The site on adenylyl-sulfate kinase from Candidatus Pelagibacteraceae poses a problem of mixed chemistry. Phenylalanines and isoleucines lie beside lysines and polar amides, so a binder must cover greasy surface without stranding groups that need water or a partner. All structures and binding outcomes here come from computation, not measurement.

Target sequence: MKHRLIKNKGILFWITGYSGSGKTKISNKIKSFVEKKFGKTIVLSGDNFRQKFKINSYDKKSRIMLGNQYTNFLKIILDQKINIIFTVVGLYDQIRKYNVKKIDNYIEIFIDAKIKDIKINSKKMHYKKKQKNILGIDLKPELPKKSDITIKNNFKISTDQIARKIIDRLNKYEH

Starting minibinder: DEESKELEEKYKEFVRRVREFNDDDEEFKELVDFIQDILDDIKDNPGVAEAILDALALFFDKNQKKGGKKGRFRFRRRR

Modelled complex:
Amino acid sequence: MKHRLIKNKGILFWITGYSGSGKTKISNKIKSFVEKKFGKTIVLSGDNFRQKFKINSYDKKSRIMLGNQYTNFLKIILDQKINIIFTVVGLYDQIRKYNVKKIDNYIEIFIDAKIKDIKINSKKMHYKKKQKNILGIDLKPELPKKSDITIKNNFKISTDQIARKIIDRLNKYEH
Amino acid sequence: DEESKELEEKYKEFVRRVREFNDDDEEFKELVDFIQDILDDIKDNPGVAEAILDALALFFDKNQKKGGKKGRFRFRRRR
Repeated sequence: MKHRLIKNKGILFWITGYSGSGKTKISNKIKSFVEKKFGKTIVLSGDNFRQKFKINSYDKKSRIMLGNQYTNFLKIILDQKINIIFTVVGLYDQIRKYNVKKIDNYIEIFIDAKIKDIKINSKKMHYKKKQKNILGIDLKPELPKKSDITIKNNFKISTDQIARKIIDRLNKYEH
Repeated sequence: DEESKELEEKYKEFVRRVREFNDDDEEFKELVDFIQDILDDIKDNPGVAEAILDALALFFDKNQKKGGKKGRFRFRRRR
């Protein structure tokens, strides 16, 4: 079912996972492939939106509301037949269920990295400071169970190798 | 040509609205730069650029209206 995409709509490549799981580096490494195979593609991130729009709420309700707002915003662009690679924590079922409902061409990519491995390998300061409302520490996530692509990241293989695995899976899609 | 003229008007109006709600020069510049970076990625298509600008304007409006009361605006909290 998800191997067939609607031609007149852009594709949303929703890259989800804990902060520090490698989402940003992976998104940048797959962009050229996505553009070559599927057409014009923009890379956007939830972290950049939070930074530029000064969105500092991180509780569960706020995360779900923001996730749905991202989806509504992205759909407007996707309806213009522009693909989007979007990186986001997005670890609540309500967010992903809303994506499935609202987005015609939705490809969910879960970068499955464990918090303990991230703490050892990440330079993200919020894991080293006792900041509140950190998913996987202060808030219990709802991890995706049936993402279209799931890649485990235990930091023993490079982000290039992870991107290659994603690219190989994306070759199965036809737009 | 008519599409480019309409796009420029929409961009000017969006920037004007952003300025009205951001008294801090640095915050204003950061948001405008972010918008320009997105638009620069979509350079040769005014129709696509217009749709993206509309999407950004909508996202800005929805996130500047956060509050606990139904229907209440919170845009005028900064001087």

This 79-residue binder meets the target through its second and third helices. It is the first parent sequence, and each mutant is compared with the current parent.

## Mutant 1: E27W and E30D

Together, E27W and E30D are predicted to be tolerated. In the binder's second helix, Trp27 keeps the glutamate's contact with target Lys54 and adds a hydrogen bond to the backbone of target Lys52, which Asp30, like Glu30, only grazes. With no net gain, neither replacement is kept.

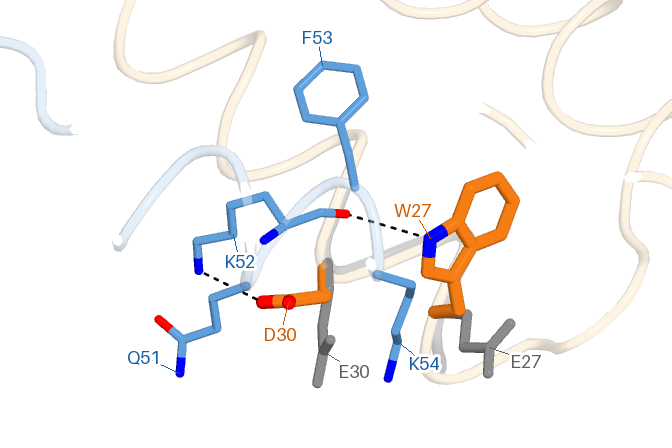
E27W and E30D near target Lys52 and Lys54, with old side chains gray, new ones orange and target residues blue. Here and below, any dashes link polar atoms that lie close in one sampled model; the description keeps to bonds found in a majority of the models.

## Mutant 2: A55E

A55E, in the third helix, is predicted to make no appreciable difference. Alanine rests against target Phe73, while glutamate also reaches Asn72 and Ile76. The extra contact may be offset by the cost of placing a charge beside nonpolar groups. The parent keeps Ala55.

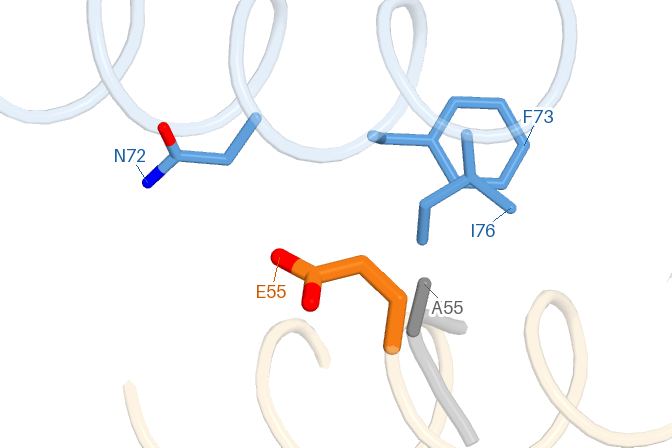
A55E beside target Asn72, Phe73 and Ile76.

## Mutant 3: K66R

The prediction for K66R is also neutral. This binder loop lysine only brushes target Met65, and arginine makes no lasting contact, so little seems to be at stake. Lys66 stays.

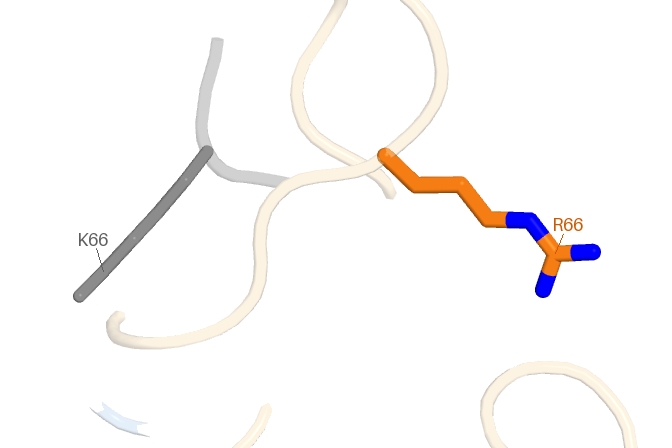
K66R, with no target residue near enough to draw.

## Mutant 4: F59A

F59A is predicted to be damaging. From the third helix, binder Phe59 nestles among target Phe49, Phe53, Ile55, Leu66, Gln69 and Tyr70. The mutant cannot be placed reliably on the target, probably because a methyl group leaves this largely hydrophobic pocket empty. It is dropped.

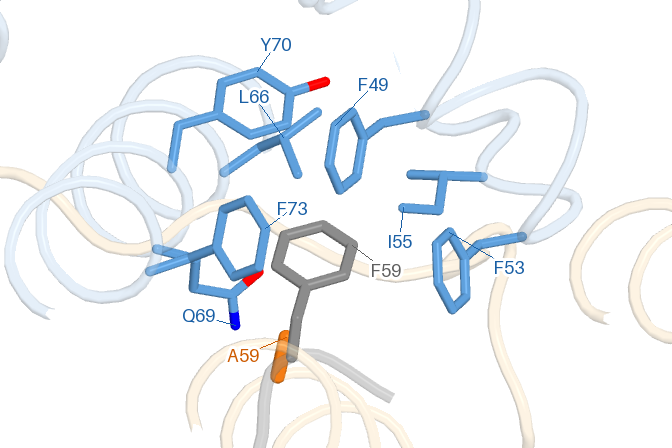
F59A amid target Phe49, Phe53, Ile55, Leu66 and Tyr70.

## Mutant 5: I38N and A55V

Combining I38N with A55V is expected to be damaging, and the parent stands. Binder Ile38 lies against target Leu44, and binder Ala55 against target Phe73; the mutant's binding mode is uncertain. Asparagine may be too polar or branched valine awkward in the helix, but their effects cannot be separated.

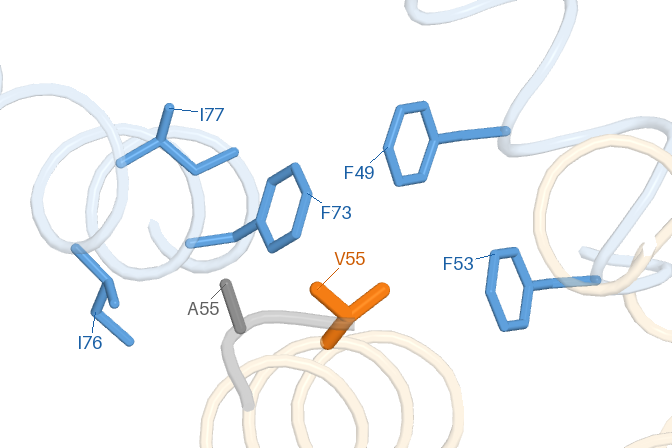
A55V near target Phe73, Ile76 and Ile77.

## Mutant 6: F34S

A damaging effect is predicted for F34S. Binder Phe34, in the second helix, covers target Phe49, Lys52 and Phe53. Small, polar serine presumably cannot stand in for a ring against aromatic groups and lysine's carbon chain. No dependable complex emerges, and Phe34 remains.

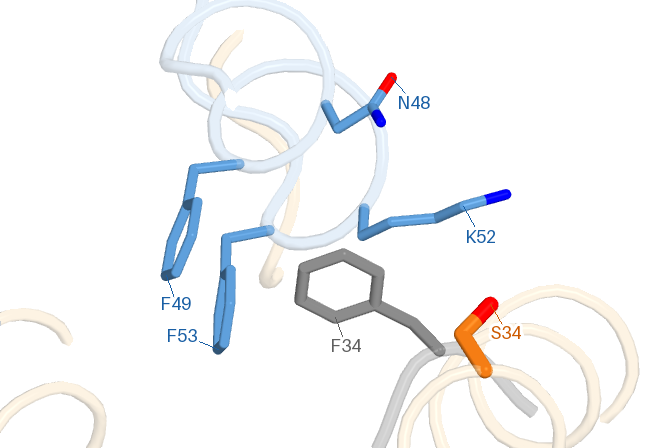
F34S beside target Phe49, Lys52 and Phe53.

## Mutant 7: F60H and N63W

F60H with N63W is predicted to be damaging and is discarded. In the third helix, binder Phe60 contacts target Phe53, while binder Asn63 touches target Ile55 and hydrogen-bonds to Gln69. The mutant's placement is unresolved. Histidine is more polar than phenylalanine and tryptophan much bulkier than asparagine, so either could be responsible.

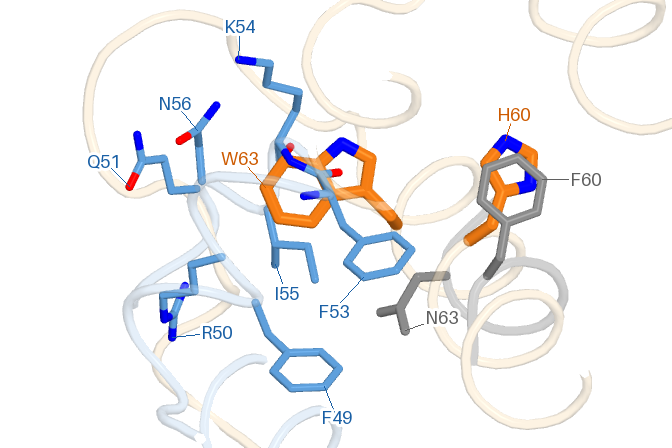
F60H and N63W near target Phe53, Lys54 and Ile55.

## Mutant 8: E27Q

Though conservative in shape, E27Q is computed to be damaging, so Glu27 stays. The binder's glutamate lies against target Lys54, whereas the glutamine mutant has no trustworthy docked position. Lost charge attraction may contribute, but it cannot be the whole explanation, since uncharged tryptophan was tolerated alongside E30D.

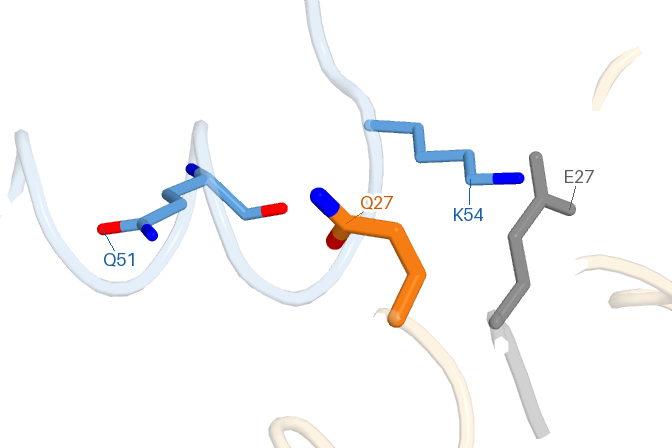
E27Q beside target Gln51 and Lys54.

## Mutant 9: E27M

E27M is likewise predicted to be damaging and is set aside. Methionine offers target Lys54 neither an opposite charge nor the backbone hydrogen bond that binder Trp27 made nearby. Perhaps the position needs one of these polar interactions, though the mutant's own contacts are too uncertain to tell.

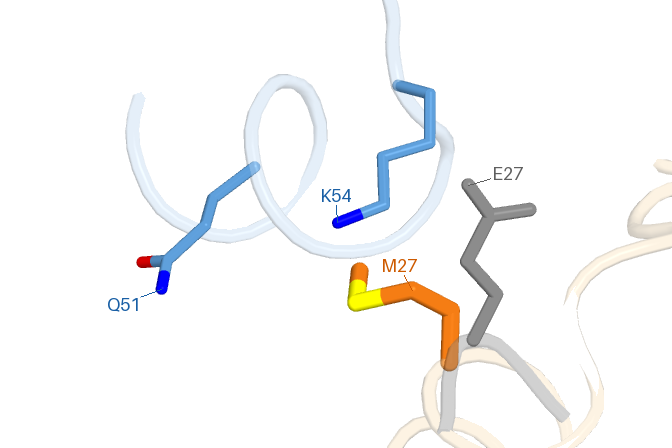
E27M beside target Gln51 and Lys54.

## Mutant 10: F59Y

For F59Y, the predicted effect is damaging. Tyrosine adds just a hydroxyl to the binder ring enclosed by target Phe49, Phe53, Leu66 and their neighbours, yet the complex can no longer be modelled with confidence. Taken with F59A, this suggests a pocket that needs filling but has no room or partner for a hydroxyl. Phe59 is retained.

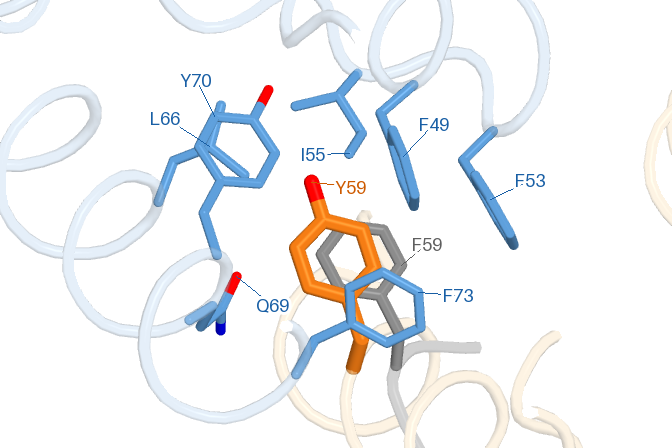
F59Y amid target Phe49, Phe53, Leu66, Gln69 and Tyr70.

## Mutant 11: N22F and D41V

N22F and D41V together are predicted to be strongly advantageous. Binder Asn22, in a loop, has no persistent contact, but Phe22 lies against target Lys54. In the second helix, binder Val41 preserves aspartate's backbone hydrogen bond to target Lys40 and adds contacts with target Ile42 and Ile82. Elsewhere, binder Phe34 gains target Leu44, while binder Ala55 loosens its contact with target Phe73.

Both replacements plausibly bury more nonpolar surface, at opposite ends of the site, but neither can be credited alone. This mutant becomes the parent sequence.

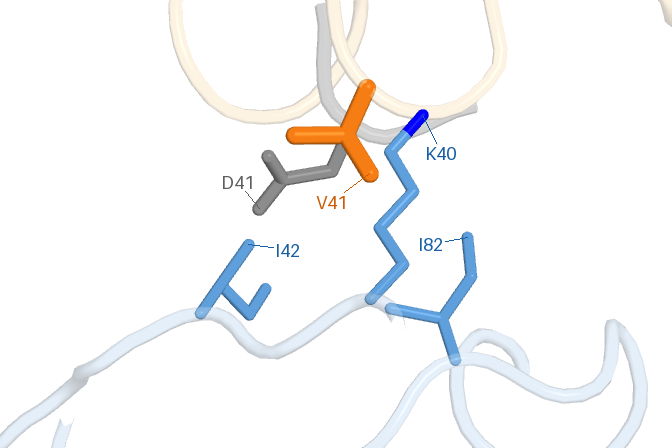
D41V beside target Lys40, Ile42 and Ile82.

## Mutant 12: L31Y and L56F

The pair L31Y and L56F is predicted to be severely damaging. In the parent, Leu31 of the second helix meets target Lys52 and Phe53, and Leu56 of the third meets target Phe53 and Phe73. The mutant has no reliable binding mode. One or both rings may crowd an already snug fit, and the leucines stay.

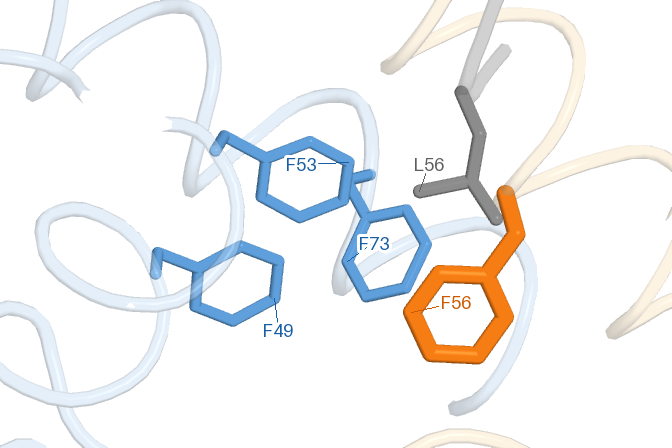
L56F near target Phe49, Phe53 and Phe73.

## Mutant 13: A55R

A55R is expected to be highly damaging and is rejected. Binder Ala55 now only skims target Phe73 and Ile76, and arginine makes firmer contact with Ile76, so the contacts do not explain the loss. Glutamate was tolerated in the earlier parent, hinting that arginine's greater length or its positive charge suits this lysine-rich target poorly.

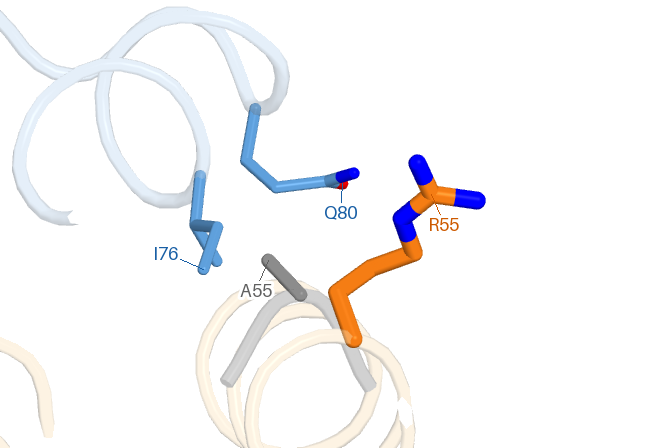
A55R near target Ile76 and Gln80.

## Mutant 14: I52L

I52L is predicted to be advantageous. Both isomers, in the binder's third helix, contact target Phe73, Ile76 and Ile77, but the mutant also brings binder Ile35 against target Phe53. Leucine's different branching and greater helix preference may let the helices settle more closely. Leu52 joins the parent sequence.

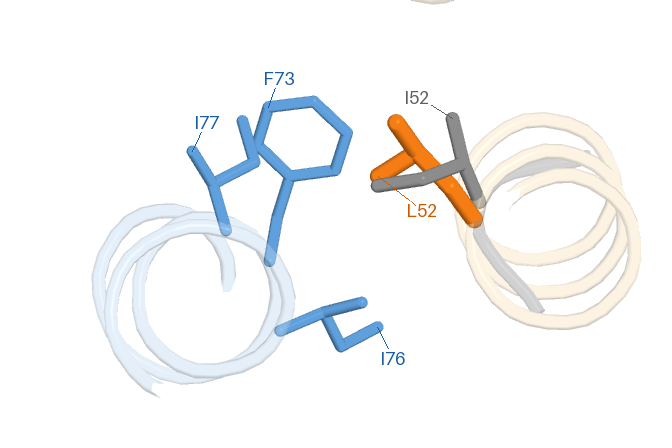
I52L beside target Phe73, Ile76 and Ile77.

## Mutant 15: E27F

The prediction for E27F is strongly damaging, and the parent is unchanged. Binder Glu27 now forms a salt bridge with target Lys54 as well as lying against it; with phenylalanine, the complex is poorly defined. This ring can form neither that bridge nor tryptophan's hydrogen bond, which may explain the loss, although tryptophan was tried in a different parent.

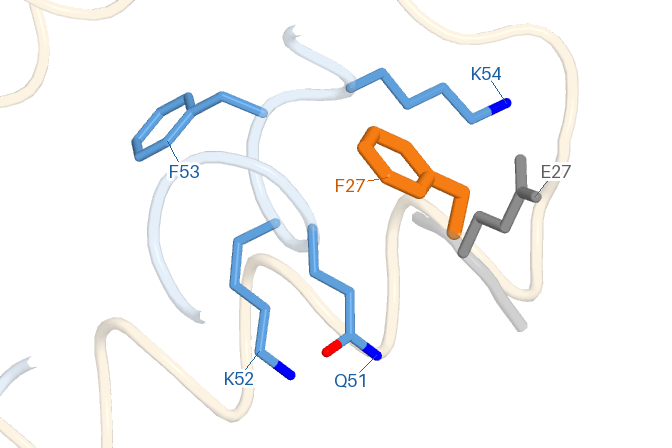
E27F near target Lys52, Phe53 and Lys54.

## Mutant 16: I42V

I42V is computed to be advantageous and is carried forward. At this second-helix position, both side chains only lightly touch target Gln80 and Ile82, so local contacts do not explain the gain. Binder Ile38 newly meets target Phe49, suggesting that the smaller valine allows a subtle shift.

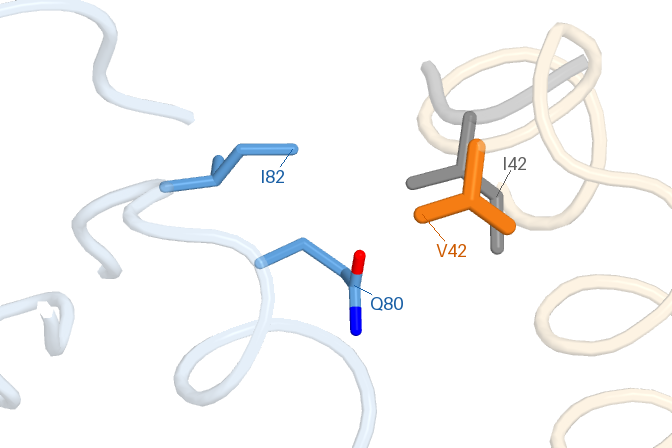
I42V beside target Gln80 and Ile82.

## What the target wants

The best design carries N22F, D41V, I42V and I52L. It is predicted to bind far better than the starting sequence, with a confidently modelled interface.

Final sequence: DEESKELEEKYKEFVRRVREFFDDDEEFKELVDFIQDILDVVKDNPGVAEALLDALALFFDKNQKKGGKKGRFRFRRRR

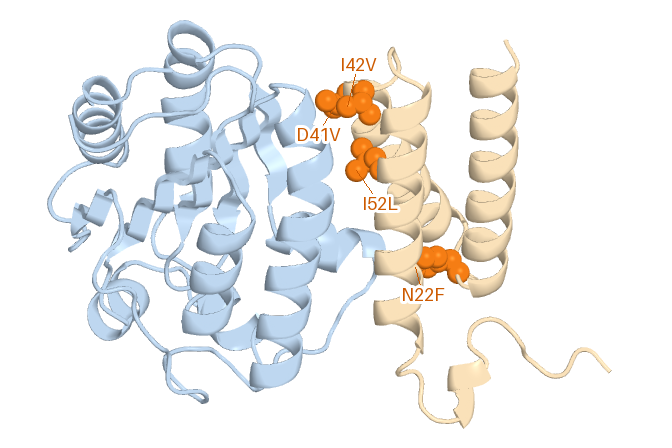
The final complex, with the target pale blue, the binder pale orange and side chains that differ from the start as orange spheres.

The predictions favor a hydrophobic centre of well-matched shapes. Binder Phe34 and Phe59 carry it, both meeting target Phe49 and Phe53. Around them, binder Leu31, Ile35, Ile38, Leu56 and Phe60 cover the target's aromatic rings, and Leu52 is preferred to isoleucine against target Ile76 and Ile77.

At the margins, the models favor binder Phe22 and Val41 as a pair, reaching target Lys54 at one end and target Ile42 and Ile82 at the other, with a compact valine at binder position 42. They also retain two polar links: binder Glu27 to target Lys54, and binder Asn63 to target Gln69.

In the binder, the predictions argue against shrinking Phe34 or Phe59, adding a hydroxyl at 59, placing arginine at 55, enlarging both Leu31 and Leu56 to aromatics, or trading Glu27 for glutamine, methionine or phenylalanine.